Engineer: The binder covers a surface of Spiroplasma Cas2, a CRISPR-associated endoribonuclease, made up of a helix, nearby strands and loops, and a stretch near the C-terminus.

The target sequence is: MRLFVFYDLPNTTKGENKEYTKFRRILIQNGFYMIQFSIYVKLCINYDQMLIYQKKIENFKPKKGDVRMIGITEKQYKDMKILVGSKTFQEENQNIDFILEL

The starting design, an 88-residue minibinder, is: DVEAIERGRDFGDEQYRLAGTDDEAALIRMQRRLMQAWQDVMDIIDASERRPDPFSDADEELGYATLKLHKAAHRKASARLRELRAAA

Modelled complex:
């Protein structure tokens, strides 16, 4: 399972910049990696772990901006098409086969 | 540290100038490096906010300006890639 978090937070004031940095810190600390500037993904072992992390992110939601979450299967993630651009370095290292070899 | 942010700004300036190239592979590598550099600067800003002696207002402003520069260079490279693919 992959848990996607899409976030678009205001970042024009000092307070908004700090909220932006804080929410990113929460995502990174919880094992999310960036695939696009406003899109973060976590590899979850199963559906139950995904639900646990969904609730964690809900508890830290910012007061302003747009934040959305969706869980997808490993097949759906593997089938994702990159029409323009490339994978991030973090994205290349986040697969089940790589984890099992470690 | 502030020197790392300054290196990030210099990198962003250079990539912005180079984003007009005809080399698609170079543009793709540039975008990956810009996204990593953006994350590195964000990590530096976040680490400073957790220290007893955070960045001055000027150094913090440099950090956020560097983040904007990284995104701008990335957008320019994306626009260039679209131009090259439309001409092919």
């Amino acid at each position: 399972m992959r848990l996607f978090v899409f976030y678009d937070l205001p970042n024009t004031t000092k307070g908004e910049n700090k909220e932006y940095t804080k929410f990113r810190r929460i995502l990174i600390q919880n094992g999310f990696y960036m695939i696009q500037f406003s899109i973060y993904v976590k590899l979850c072992i199963n559906y139950d772990q995904m639900l646990i992390y969904q609730k964690k992110i809900e508890n830290f939601k910012p007061k302003k901006g747009d934040v959305r979450m969706i869980g997808i299967t490993e097949k759906q993630y593997k089938d994702m098409k990159i029409l323009v651009g490339s994978k991030t370095f973090q994205e290349e290292n986040q697969n089940i086969d790589f984890i099992l070899e470690l | 540290d502030v020197e790392a942010i300054e290196r990030g700004r210099d990198f962003g300036d250079e990539q912005y100038r180079l984003a007009g190239t005809d080399d698609e592979a170079a543009l793709i590598r540039m975008q990956r490096r810009l996204m990593q550099a953006w994350q590195d600067v964000m990590d530096i800003i976040d680490a400073s906010e957790r220290r007893p002696d955070p960045f001055s207002d000027a150094d913090e402003e440099l950090g956020y300006a560097t983040l904007k520069l990284h995104k701008a260079a990335h957008r320019k490279a994306s626009a260039r890639l679209r131009e090259l693919r439309a001409a092919a």

Analyst: The binder meets that surface with its second and third helices. All structures and binding changes here are computed, with no measurement to confirm them.

Engineer: The first mutant carries Ile28Tyr, Met42Lys, Glu60Met and Lys71Val. Binder Met42 packs against target Tyr20, Thr21 and Arg24, Lys71 lies on target Phe37, and the other two only graze the target. Does it outperform the start?

Analyst: No, it is predicted to underperform badly, with no reliable binding pose. Lysine beside target Arg24 may be repelled, but any of the four edits could contribute.

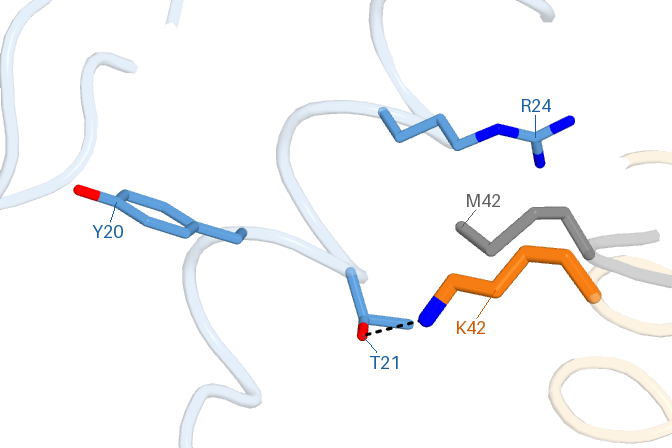
Met42Lys beside target Tyr20, Thr21 and Arg24, with the old side chain gray, the new one orange and the target's residues blue. Here and below, any dashes link polar atoms that lie close in one sampled model; the discussion ignores those that don't recur across predictions.

Engineer: Binder Asp57, in helix 3, forms a salt bridge with target Lys14. What does Asp57Pro do to binding?

Analyst: Nothing notable; predicted binding holds steady. Proline makes no lasting contact, so that bridge seems dispensable. The start remains the current lead.

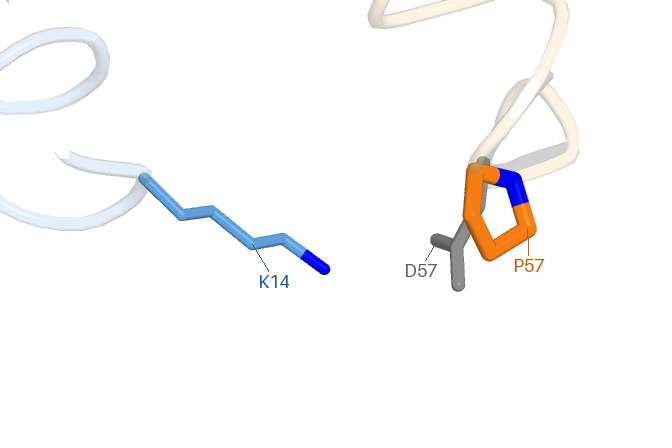
Asp57Pro with target Lys14.

Engineer: Binder Arg32 touches target Phe89, hydrogen-bonds to the Lys87 backbone and pairs with Glu92, while binder Glu49 brushes target Lys18 and Thr21. Would Arg32Ala with Glu49Phe keep, gain or lose binding?

Analyst: It is expected to keep it. Alanine retains only the Phe89 contact, while phenylalanine packs against Lys18 and Thr21. A loss and a gain may cancel.

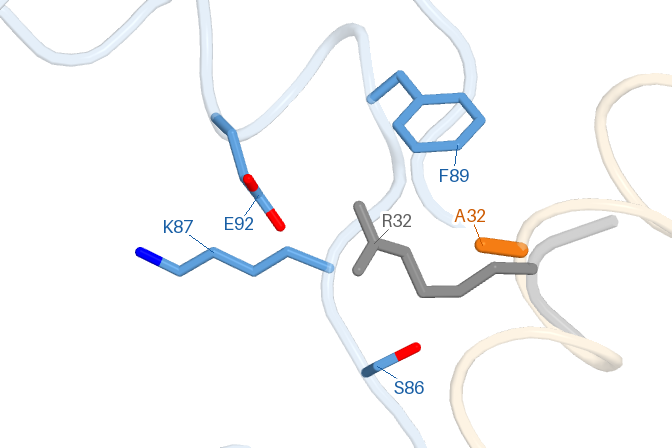
Arg32Ala with target Lys87, Phe89 and Glu92.

Engineer: Binder Asp43 forms a salt bridge with target Arg24. What is the expected affinity change for Asp43Glu?

Analyst: None to speak of. The longer acid hardly touches Arg24, but binder Gln39 gains a hydrogen bond to it, perhaps compensating.

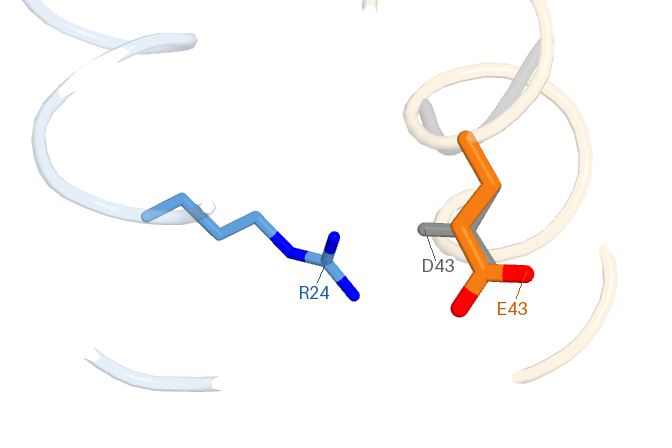
Asp43Glu with target Arg24.

Engineer: Binder Ile28 grazes target Ser86, and binder Glu60 grazes target Lys14 and Lys18. Would Ile28Val with Glu60Asn strengthen the grip?

Analyst: No, modelled binding stays roughly where it was. Valine still grazes Ser86 and asparagine makes no steady contact, so probably little was at stake.

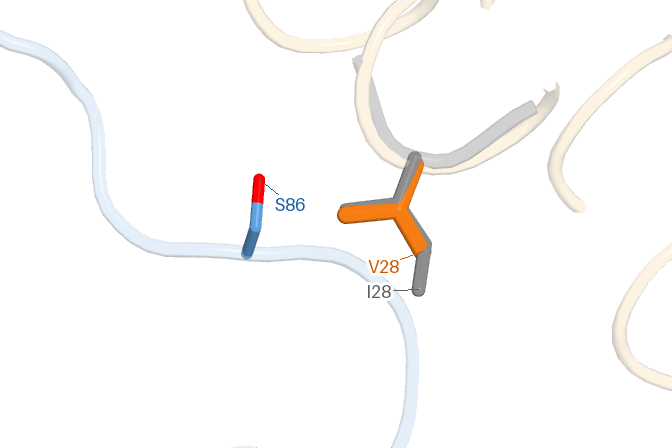
Ile28Val with target Ser86.

Engineer: Binder Tyr64 rests on target Asn17 and hydrogen-bonds to Thr21, which binder Glu49 just brushes. Briefly: Glu49Tyr with Tyr64Phe, and binding?

Analyst: The pair improves predicted binding and becomes the current lead. Tyr49 covers target Asn17, Lys18 and Thr21. Phe64 stays on Asn17 without the hydroxyl, and binder Asp46 now hydrogen-bonds to Thr21. Broader packing on the target helix may explain the gain, though neither edit is tested alone.

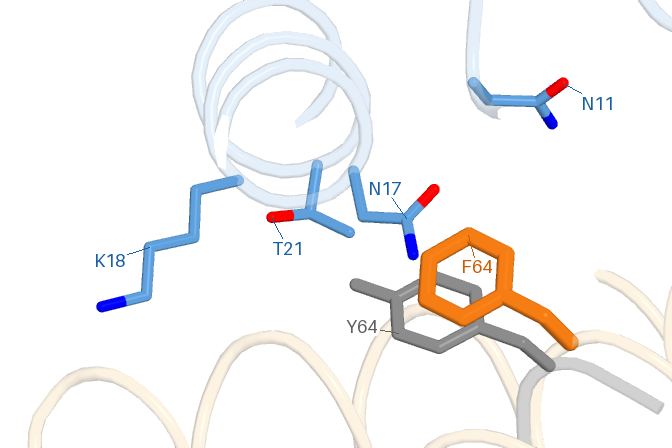
Tyr64Phe with target Asn17, Lys18 and Thr21.

Engineer: Asp46 also forms a salt bridge with target Arg25. Does Asp46Glu with Phe64Met, replacing the ring on Asn17, outperform the current lead?

Analyst: No, it is predicted to underperform. Glutamate still touches Thr21 and Arg25 but loses both the hydrogen bond and the bridge, while methionine spreads across target Thr12, Thr13 and Asn17. The shorter acid may fit better, or the ring may be missed.

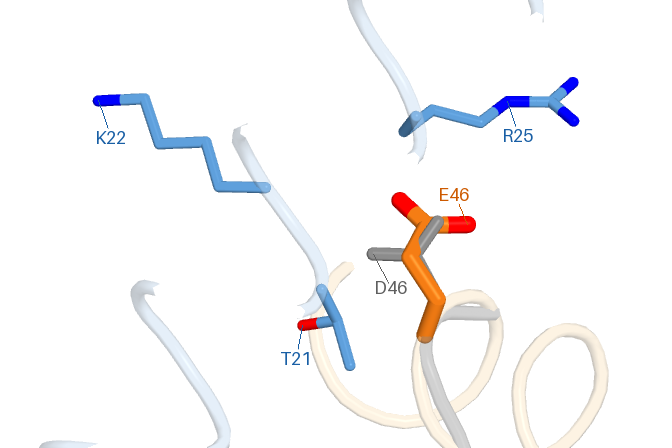
Asp46Glu with target Thr21 and Arg25.

Engineer: Binder Arg32 holds target Lys87 and Glu92, Tyr49 covers the target helix, His74 touches target Phe37, and Arg82 touches target Val84. What do Arg32His, Tyr49Ile, His74Tyr and Arg82Ile together do to binding?

Analyst: They weaken it in the prediction. His32 bonds to target Ser86 and Lys87 but loses Glu92, Ile49 reaches only Thr21, and Ile82 leaves Val84. Tyr74 keeps Phe37. Several small losses plausibly add up.

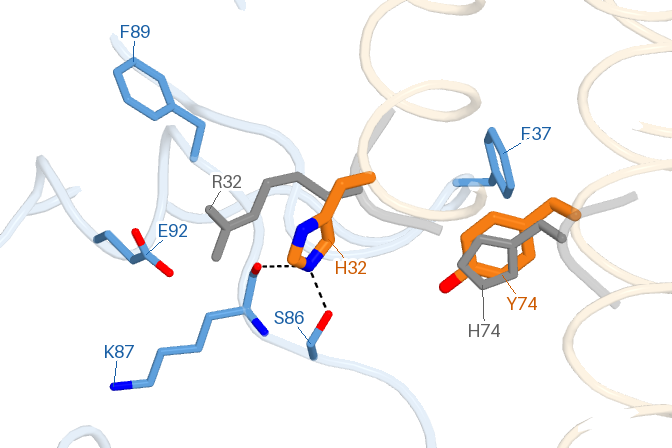
Arg32His and His74Tyr with target Phe37, Ser86, Lys87 and Glu92.

Engineer: Binder Gln39 hydrogen-bonds to target Arg24 and Gln90 and packs against Met34, while binder Phe64 sits on target Asn17. Would Gln39Val with Phe64Leu keep, gain or lose binding?

Analyst: It is predicted to lose binding. Valine keeps Met34, but its side chain cannot hydrogen-bond, which may be the cost. Leucine still touches Asn17, though losing the ring could matter too.

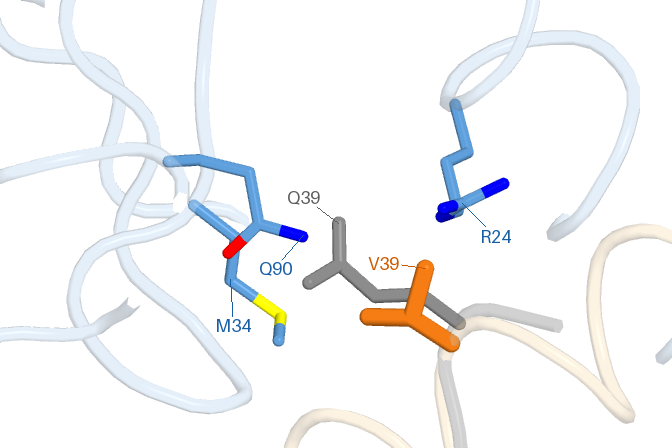
Gln39Val with target Arg24, Met34 and Gln90.

Engineer: What is the expected affinity change for Arg32Gln alone, given the arginine's links to the target's Lys87 backbone and Glu92?

Analyst: An increase, making this the current lead. Glutamine keeps the backbone bond, hydrogen-bonds to Glu92 and packs against target Phe89. The backbone of binder Ile28 also gains a bond to target Ser86. The shorter, neutral side chain may let this loop settle closer.

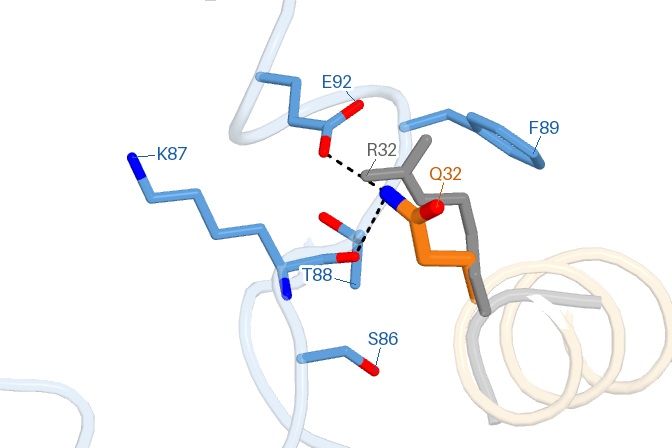
Arg32Gln with target Ser86, Lys87, Phe89 and Glu92.

Engineer: Gln32 now holds that loop, and binder Tyr49 lies on target Lys18 and Thr21. Would Gln32Ser with Tyr49Asp strengthen the grip?

Analyst: No, the modelled grip weakens sharply. Serine makes no steady contact, and neighboring bonds to target Ser86 vanish. Aspartate gains a salt bridge with Lys18 but loses Thr21. The new charge pair apparently cannot repay the losses at both sites.

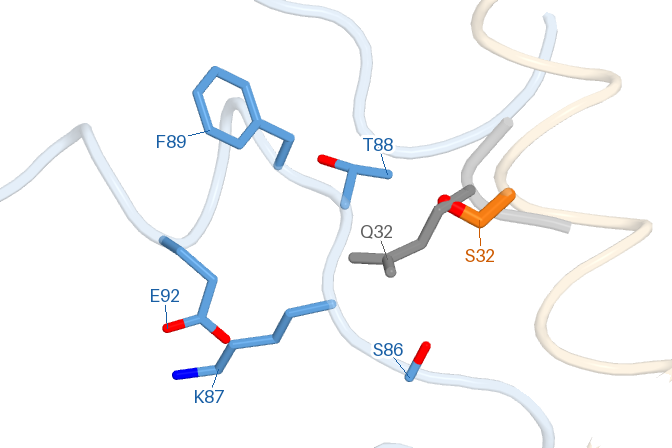
Gln32Ser with target Ser86, Lys87, Phe89 and Glu92.

Engineer: Binder Gln31 hydrogen-bonds to target Ser86, Arg33 grazes target Phe89, Glu60 hydrogen-bonds to target Asn17, and Leu67 has no steady contact. Briefly: Gln31Met, Arg33Leu, Glu60Phe and Leu67Ile, and binding?

Analyst: They improve it in the prediction, and all four enter the current lead. Met31 packs against target Gly85 and Leu33 against Phe89, while Phe60 and Ile67 make no steady contact. Nonpolar packing may outweigh the lost hydrogen bonds, including Gln39 to target Arg24 and Asp46 to target Thr21, but no single edit can be credited.

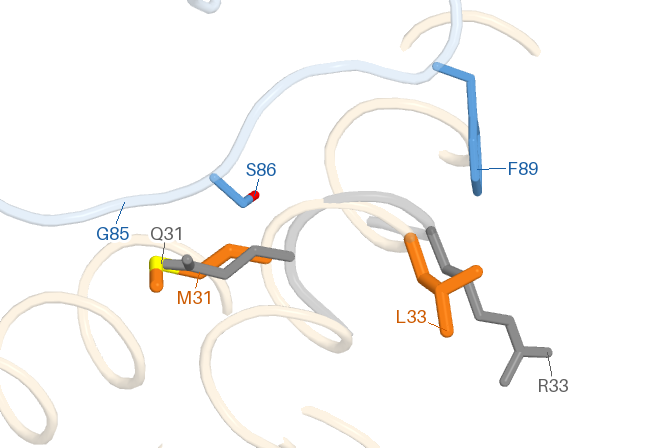
Gln31Met and Arg33Leu with target Gly85, Ser86 and Phe89.

Engineer: Binder Tyr49 still rests on target Lys18 and Thr21. Does Tyr49Pro outperform the current lead?

Analyst: No, it is predicted to underperform by a wide margin. Proline loses both contacts, and binder Arg50 leaves target Arg25. Lacking a backbone amide hydrogen, proline probably also distorts helix 2.

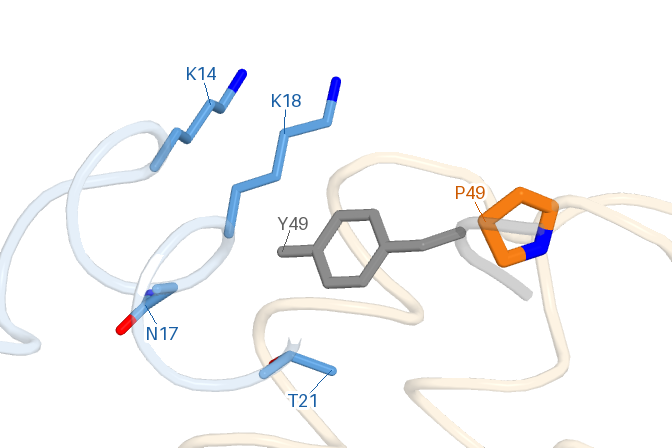
Tyr49Pro with target Lys18 and Thr21.

Engineer: Binder Arg85 hydrogen-bonds to the backbone of target Leu83. What does Arg85His do to binding?

Analyst: Predicted binding holds steady. Histidine merely brushes target Val84, so this peripheral bond seems to add little. The current lead stays.

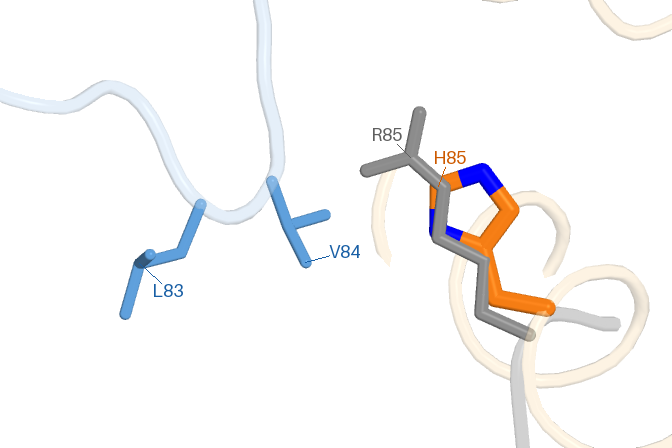
Arg85His with target Leu83 and Val84.

Engineer: Binder Trp38 packs against target Tyr20, Arg24, Met34 and Phe37. Gln32 and Tyr49 sit as before, and Asp13, in helix 1, has no steady contact. Would Asp13Arg, Gln32Arg, Trp38Tyr and Tyr49Met keep, gain or lose binding?

Analyst: They are expected to keep it, and are not carried forward. Tyr38 retains Met34 and Phe37 and hydrogen-bonds to Tyr20, Met49 keeps target Lys18 and Thr21, Arg32 pairs with target Glu92, and Arg13 stays clear. New bonds from binder Lys68 and Lys71 to target Asn11 and Tyr20 may offset the return to arginine.

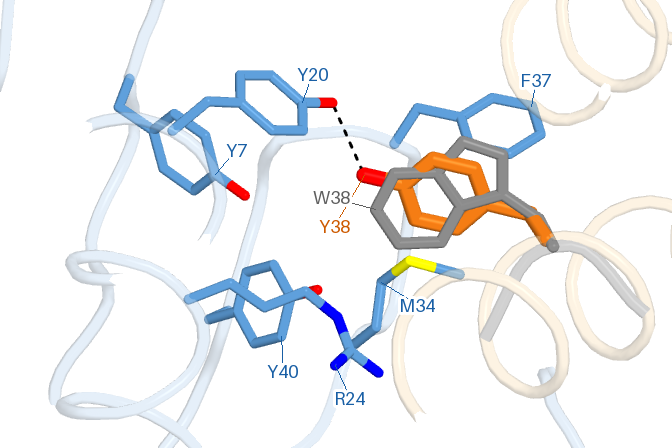
Trp38Tyr with target Tyr20, Arg24, Met34 and Phe37.

Engineer: With binder Phe64 on target Asn17 and Arg85 bonded to target Leu83, what is the expected affinity change for Phe64Leu with Arg85Met?

Analyst: A large decrease. Leucine keeps Asn17 and methionine touches target Val84, but binder Tyr49 shifts from target Thr21 toward Lys14. Since histidine is tolerated at 85, suspicion falls on Phe64Leu, whose lost ring may help position Tyr49.

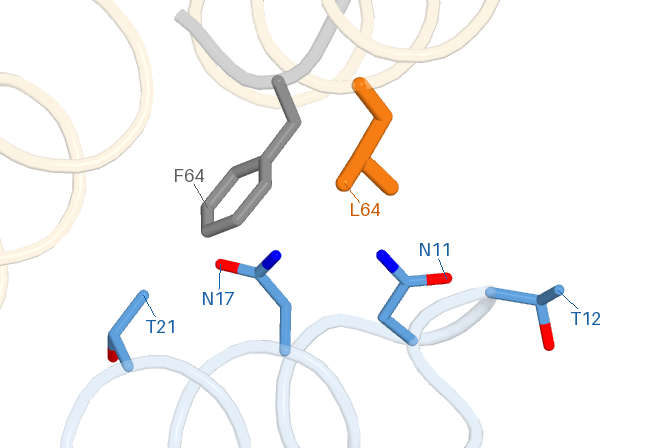
Phe64Leu with target Asn17 and Thr21.

Engineer: Binder Asp43 pairs with target Arg24, Ile45 grazes target Thr21, and Tyr49 and Phe64 lie on the same target helix. Would Asp43Tyr, Ile45Val, Tyr49Phe and Phe64Met strengthen the grip?

Analyst: No, the predicted grip is far weaker, and no dependable pose emerges, so contacts cannot explain it. Losing the acid at 43 and the ring at 64 are both candidates.

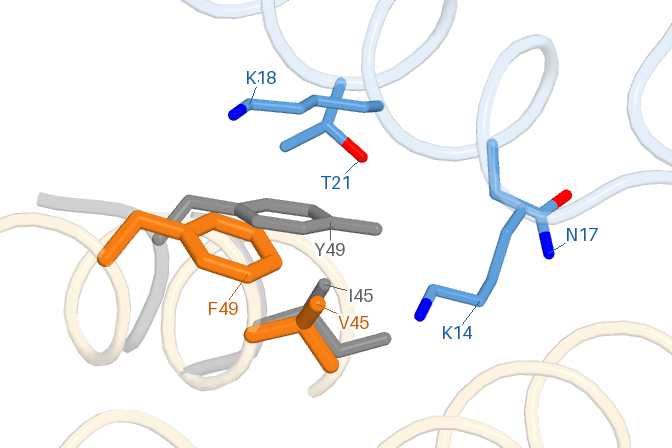
Tyr49Phe and Ile45Val, laid onto the earlier design's pose, with target Asn17, Lys18 and Thr21.

Engineer: Binder Met42 packs against target Tyr20, Thr21 and Arg24, while binder Arg50 touches target Arg25 despite their like charges. Briefly: Met42Glu with Arg50Asp, and binding?

Analyst: The pair severely impairs predicted binding. Asp50 forms a salt bridge with Arg25, but Glu42 keeps only Arg24. Replacing central nonpolar packing with a charge probably costs more than the bridge returns.

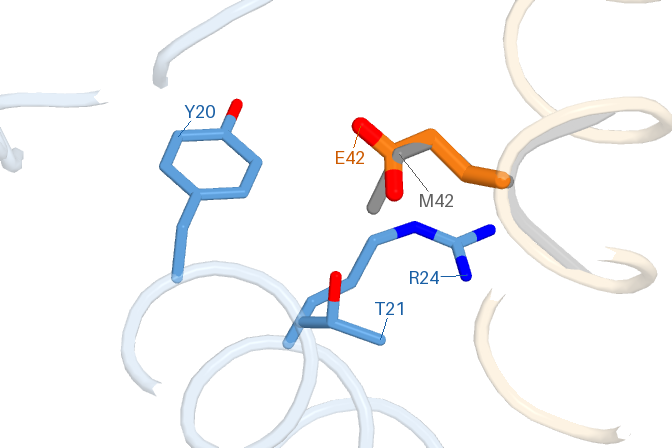
Met42Glu with target Tyr20, Thr21 and Arg24.

Engineer: Which design is best overall?

Analyst: The one carrying Gln31Met, Arg32Gln, Arg33Leu, Glu49Tyr, Glu60Phe, Tyr64Phe and Leu67Ile. It is predicted to bind far better than the start, with a confidently modelled interface.

Its sequence is: DVEAIERGRDFGDEQYRLAGTDDEAALIRMMQLLMQAWQDVMDIIDASYRRPDPFSDADFELGFATIKLHKAAHRKASARLRELRAAA

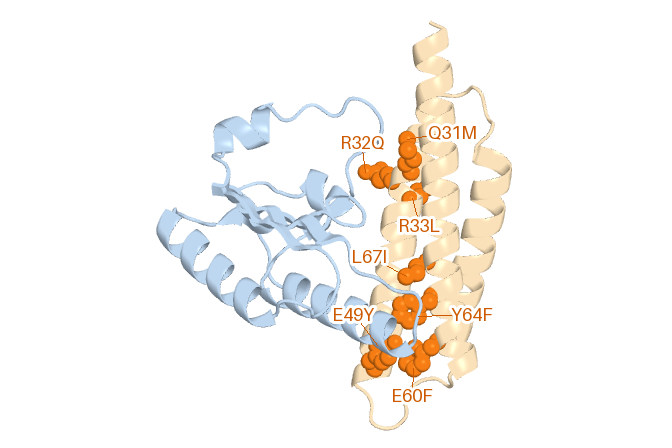
The final complex, with the target pale blue, the binder pale orange and side chains that differ from the start as orange spheres.

Engineer: What does this target want from a binder?

Analyst: The predictions favor a largely nonpolar center, with binder Met35, an aromatic at 38 and Met42 covering target Tyr20, Met34 and Phe37. Polar partners flank it: binder Gln39 for target Gln90, and Asp43 and Asp46 for target Arg24 and Arg25. Along the target's Asn17, Lys18 and Thr21, they favor a large uncharged side chain at binder 49, such as tyrosine or methionine, alongside phenylalanine at 64. From target Gly85 to Glu92, they favor glutamine at binder 32 between nonpolar residues at 31 and 33. Binder positions 57 and 85 look more forgiving.

They disfavor proline at 49. Charges at 42, aspartate at 49, and leucine or methionine at 64 also look best avoided, although each appears only alongside other edits. An added salt bridge does not appear worth sacrificing packing against the target helix.